Side-chain swaps in a minibinder for L-dopachrome isomerase

The starting design is an 82-residue minibinder that rests three helices against its target, L-dopachrome isomerase from Aphidomorpha. Helix 1 lies beside a target helix and the loop after it, helix 2 meets the target's C-terminal tail, and helix 3 spans several loops and the helix before that tail. All structures and binding effects described here come from computation, not experiment.

Target sequence: MPILQIDSNLSKSNVPKDFRVKTCELMADIFKSPINFCVVHMNMEQDMYWYGLVSPCILGTLKIIDSSGIISPKQNIGHAEILVKHISDNLKIPNNNISISFVEQDAENVTIFNTTVSNFLQNKNSILQ

Starting binder: SDEETFEQAHKEMRKIDRQLVAGKISMEEFLKLLKKIIRKYMKMDPAVSKRAVKLLKEHYDIYKEMGRQQGVSEEFFKKLEN

What does glutamate in place of Ile62, on binder helix 3, do? The modelled interaction stays about the same. Isoleucine touches the target's Phe37 and Ile112, while glutamate keeps only Phe37, and binder Tyr63 gains contact with target Asn36. These changes may offset each other, and the starting design remains the running best.

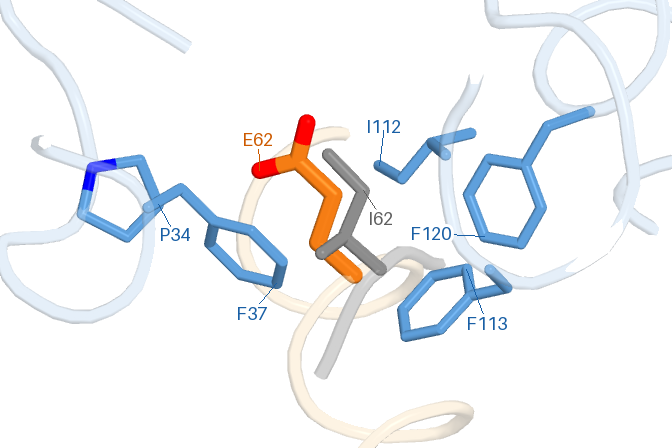
Glutamate (orange) in place of Ile62 (gray), with target residues in blue, including Phe37 and Ile112. The close-ups each come from a single predicted structure, whose polar contacts are dashed; the text follows the consensus of the predictions, so the two can differ.

How does leucine in place of Met42, on helix 2, compare? By the score it is about level and is not kept. Methionine's contact with target Leu128 disappears, binder Ile38 and Tyr60 shift from Leu128 to neighbouring Ile127, and binder Arg39 loses its hydrogen bond to target Gln129. The tail seems able to settle in more than one way.

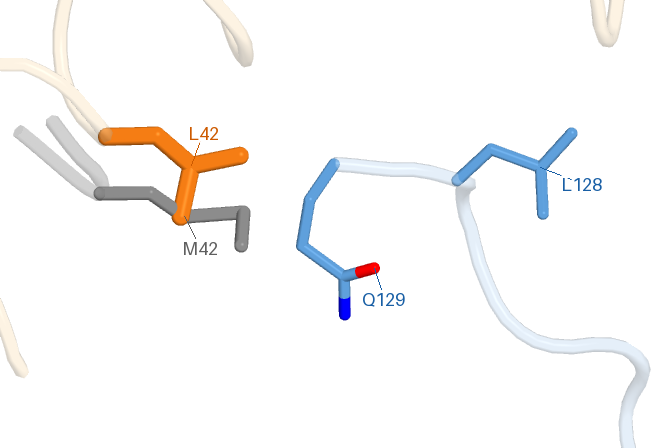
Leucine in place of Met42, beside target Leu128 and Gln129.

What follows from serine in place of Glu65, on helix 3? The modelled interaction gets weaker. Glutamate lies against target Phe113 and Phe120 and forms a salt bridge with target Lys124. Serine is probably too short for either role, though the mutant cannot be placed reliably on the target.

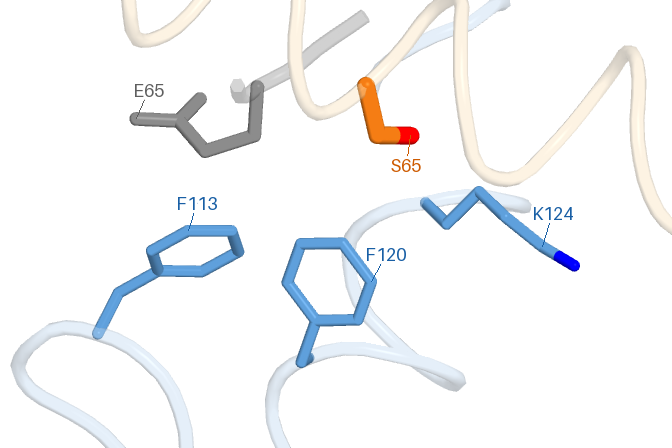
Serine in place of Glu65, with target Phe113, Phe120 and Lys124.

And phenylalanine in place of Glu65? This mutant is inferior by the score. A ring might in principle pair with the target's phenylalanines, but it is bulky and offers target Lys124 no opposite charge. With the mutant's binding arrangement uncertain, either explanation is tentative.

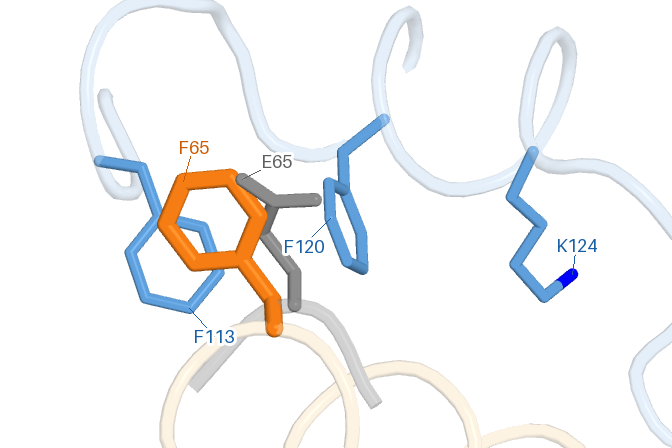
Phenylalanine in place of Glu65, near target Phe113, Phe120 and Lys124.

What about asparagine in place of Lys54, on helix 3? The modelled interaction is essentially unchanged, so lysine stays. Its hydrogen bond to the backbone of target Ser67 is lost, as is that between binder Arg39 and target Gln129. Asparagine finds no lasting partner, although binder Lys57 now touches target Leu128.

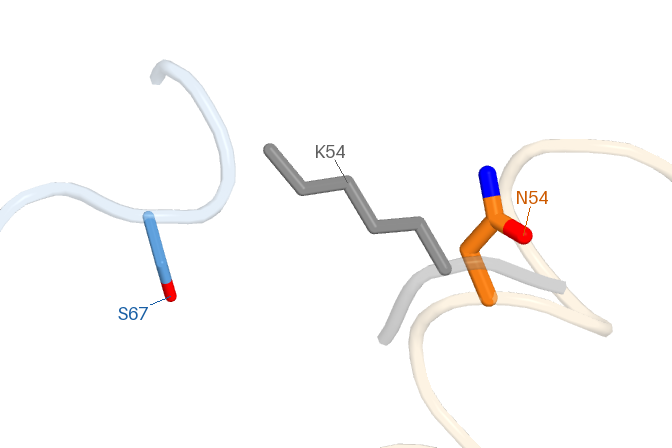
Asparagine in place of Lys54, beside target Ser67.

Where does alanine in place of Glu65 leave the design? Its modelled interaction is weaker, and no dependable arrangement of the complex emerges. Since small polar, aromatic and small nonpolar replacements all fall short, glutamate's combination of reach and charge is probably what suits this spot.

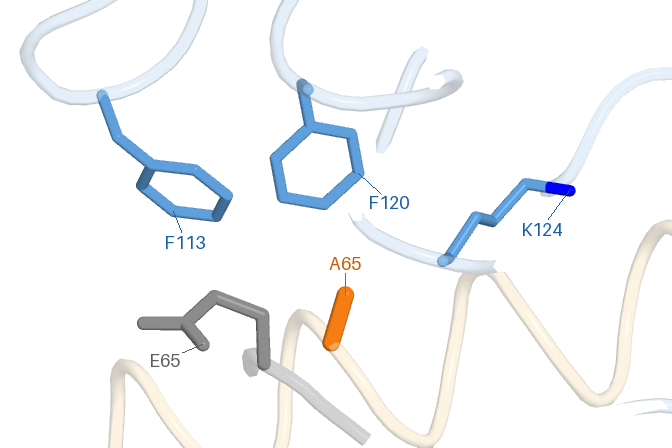
Alanine in place of Glu65, with target Phe113, Phe120 and Lys124.

How does methionine in place of Ile38, on helix 2, fare? It roughly ties with the running best by the score and is set aside. Isoleucine leans on target Leu128, whereas methionine makes no consistent contact. Binder Arg39 and Tyr60 also let go of the tail, suggesting that these particular contacts contribute little.

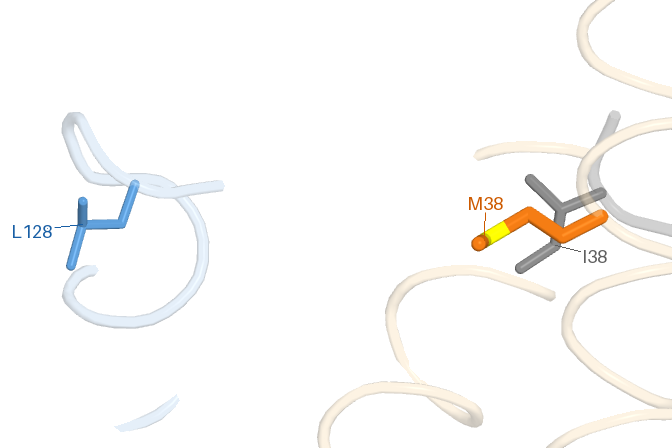
Methionine in place of Ile38, beside target Leu128.

What happens with phenylalanine in place of Met13, on helix 1? The modelled interaction gets much stronger, and this mutant becomes the running best. Methionine has no stable partner on the target, but phenylalanine rests against target Pro34. Aromatic faces pair well with proline rings, which may anchor this loop. Nearby, binder Asp17 also reaches Pro34, binder His10 meets target Ser33, and binder Arg14 gains a salt bridge with target Glu25.

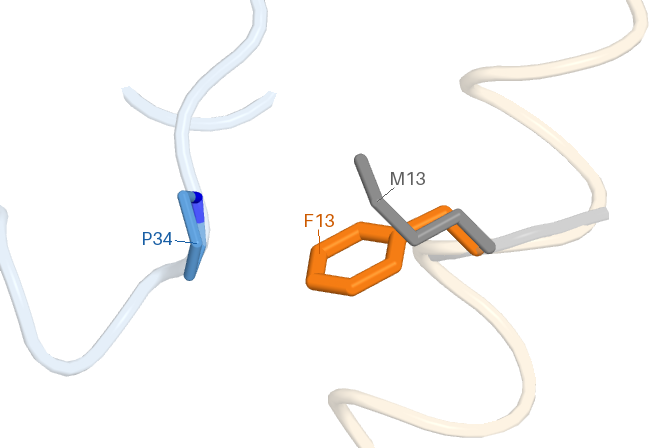
Phenylalanine in place of Met13, next to target Pro34.

With Phe13 carried forward, what does serine in place of Lys54 do? It makes no appreciable difference by the score and is not adopted. Like asparagine, serine gives up the hydrogen bond to target Ser67 without replacing it, so that bond appears dispensable.

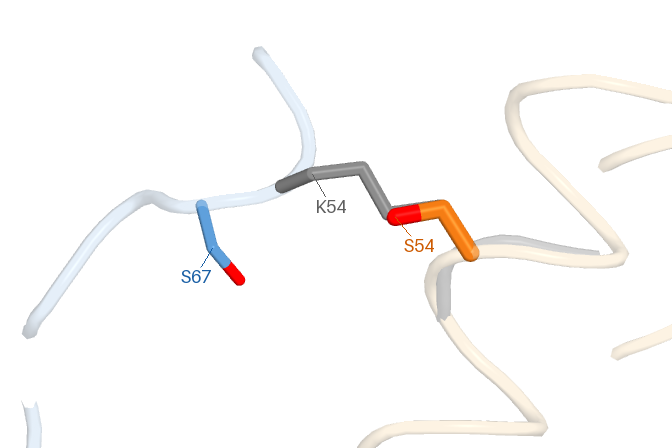
Serine in place of Lys54, beside target Ser67.

What is the effect of phenylalanine in place of Tyr63, on helix 3? The modelled interaction holds about steady, and tyrosine stays. In the running best, tyrosine touches target Pro34 and Phe37 and hydrogen-bonds to target Asn36. Phenylalanine retains only the proline contact, which implies that the hydroxyl adds little.

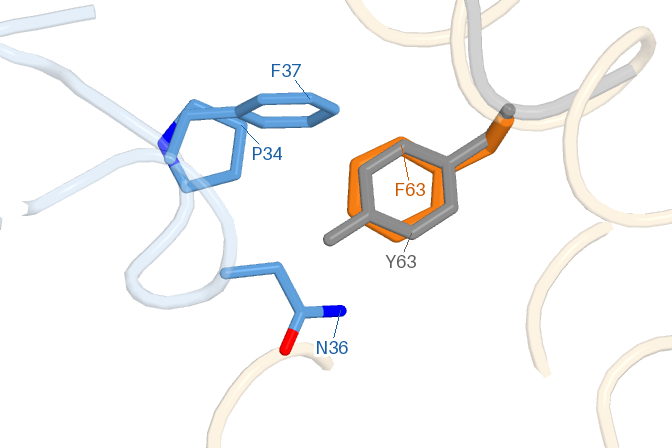
Phenylalanine in place of Tyr63, with target Pro34, Asn36 and Phe37.

How about leucine in place of Arg18, on helix 1? By the score, the mutant is inferior. Arginine only grazes target Glu25 and Asp29, but its positive charge may attract this acidic patch from a distance. Neutral leucine makes no lasting contact. Binder Arg14 also loses target Glu25 and Ala28, and binder His10 loses target Ser33.

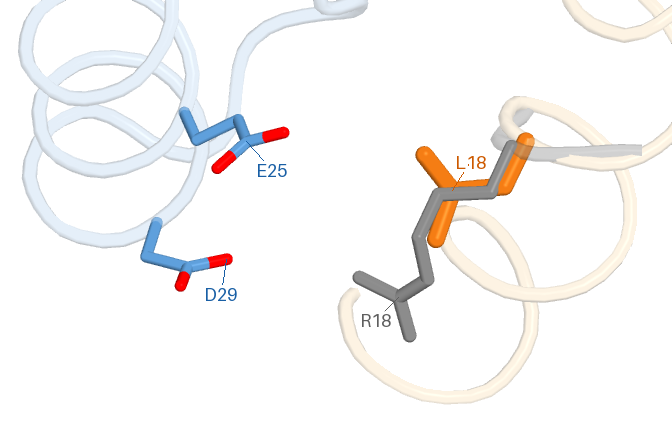
Leucine in place of Arg18, near target Glu25 and Asp29.

What comes of aspartate in place of Met66, on helix 3? The swap weakens the modelled interaction. Methionine lies against target Phe37 and Phe113, while aspartate reaches only Phe113. A short, charged side chain probably fits poorly here, since it would have to shed water without finding a polar partner.

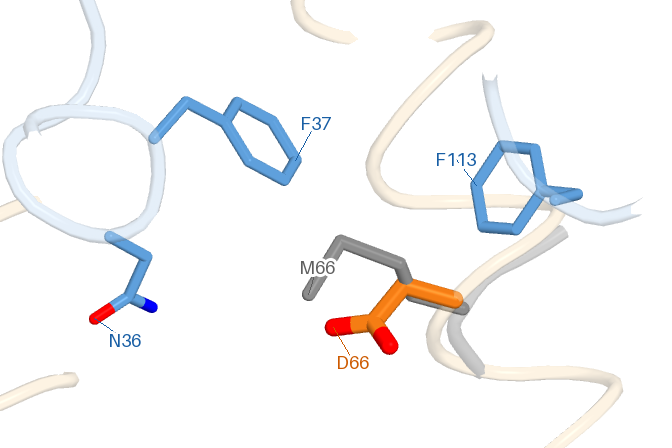
Aspartate in place of Met66, with target Asn36, Phe37 and Phe113.

How does the design respond to leucine in place of Ile62? The mutant is superior by the score and becomes the running best. Isoleucine by now touches target Phe37, Ile112, Phe113 and Phe120, and leucine keeps just Phe37 and Phe120, so its own contacts do not explain the gain. Its different branching may let neighbours settle better: binder Asp61 gains target Phe120 and binder His59 regains target Ser33, although other contacts lapse.

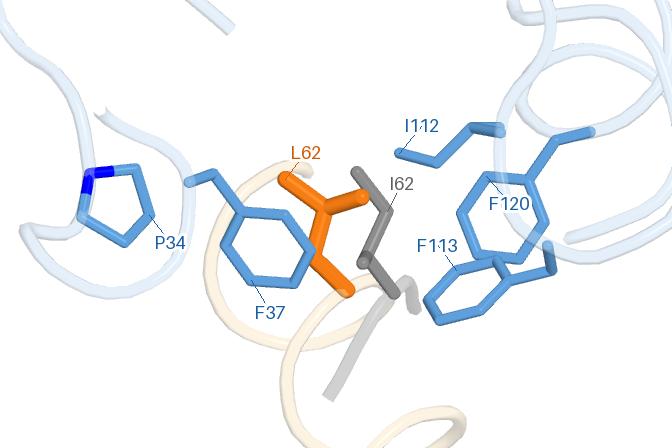
Leucine in place of Ile62, among target Phe37, Ile112, Phe113 and Phe120.

Alongside Phe13 and Leu62, how does serine in place of Lys54 behave? The modelled interaction is much as before, and the swap is left out. The bond to target Ser67 again disappears at no evident cost, this time along with the contact between binder Met42 and target Gln129.

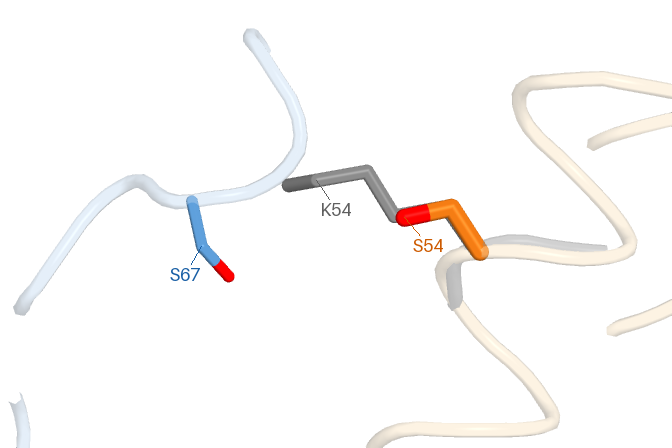
Serine in place of Lys54, near target Ser67.

What results from serine in place of Leu55, on helix 3? By the score it is on a par with the running best, which stands. Leucine's contact with target Lys32 gives way to a hydrogen bond with target Ser68, while binder Arg14 takes over from His10 in bonding to the backbone of target Ala28. The gains and losses plausibly cancel.

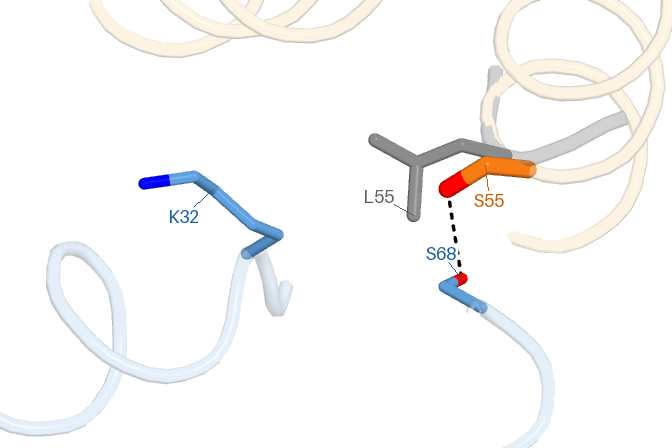
Serine in place of Leu55, with target Lys32 and Ser68.

And what of phenylalanine in place of Leu62? Here the modelled interaction gets weaker. The ring keeps target Phe37 and Phe120 and adds target Ile112 and Leu121, but binder Asp61 loses Phe120. The larger side chain may crowd the patch, so touching more residues need not mean fitting better.

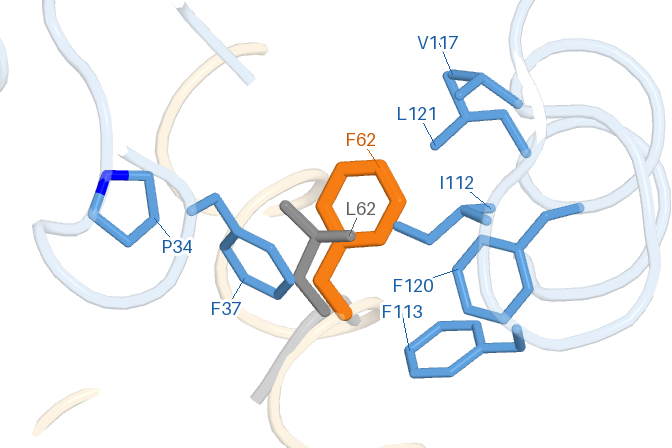
Phenylalanine in place of Leu62, among target Phe37, Ile112, Phe120 and Leu121.

Where does isoleucine in place of Met42 stand? It is about equal by the score, so methionine remains. Methionine touches target Leu128 and Gln129, and isoleucine only Leu128. As with leucine at this position, the exact fit against the tip of the tail seems unimportant.

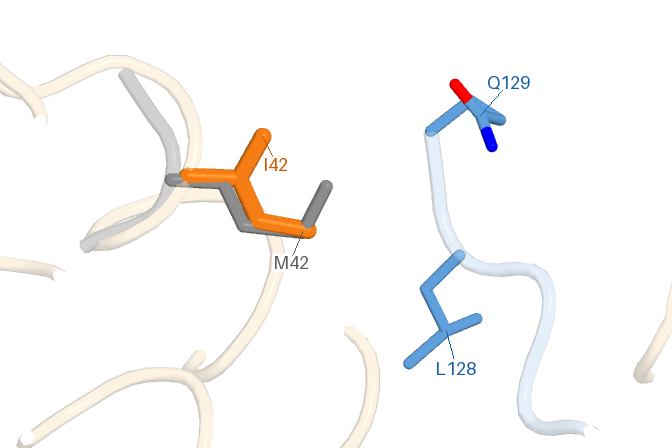
Isoleucine in place of Met42, beside target Leu128 and Gln129.

What does leucine in place of Asp61, on helix 3, do? The modelled interaction gets stronger, making this mutant the running best. Leucine keeps aspartate's contacts with target Phe120 and Lys124 and adds target Ile127, which binder Lys57 and Tyr60 now engage too. A nonpolar side chain probably suits the ring, the isoleucine and the lysine's hydrocarbon stem better than a carboxylate does.

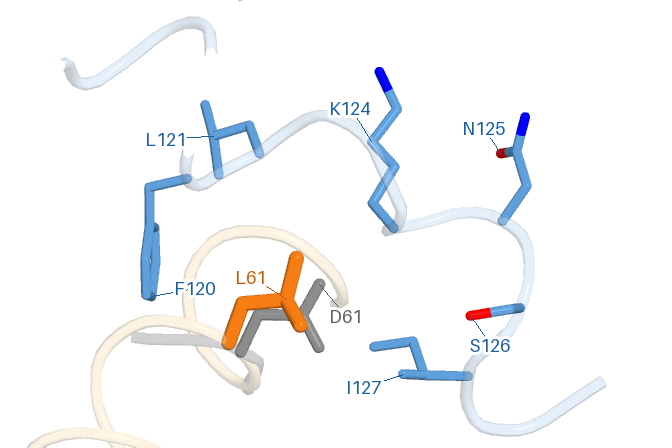
Leucine in place of Asp61, with target Phe120, Lys124 and Ile127.

The best design overall carries Phe13, Leu61 and Leu62, and by the score it is far superior to the start.

Final binder: SDEETFEQAHKEFRKIDRQLVAGKISMEEFLKLLKKIIRKYMKMDPAVSKRAVKLLKEHYLLYKEMGRQQGVSEEFFKKLEN

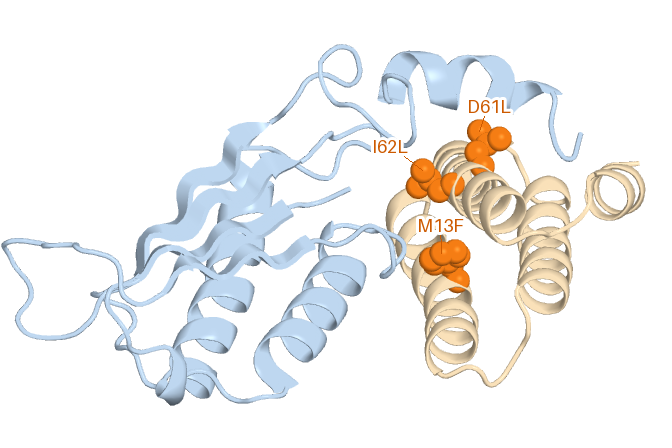
The final complex, with the target pale blue, the binder pale orange and the side chains that differ from the start as orange spheres.

For this target, the predictions favor a binder that holds on chiefly through helices 1 and 3. On helix 1, they favor an aromatic ring at position 13 against target Pro34, and a positive charge at 18 facing target Glu25 and Asp29. On helix 3, they favor leucines at 61 and 62 and methionine at 66, covering the nonpolar surface around target Phe37, Phe120 and Ile127. Glutamate is preferred at 65, where it still lies against target Phe113 and Phe120 in the final design, although its salt bridge is absent there.

Binder positions 38, 42, 54, 55 and 63 tolerate the swaps tried. The choices to avoid, as modelled, are serine, alanine or phenylalanine at 65, aspartate at 66, leucine at 18 and a bulky ring at 62.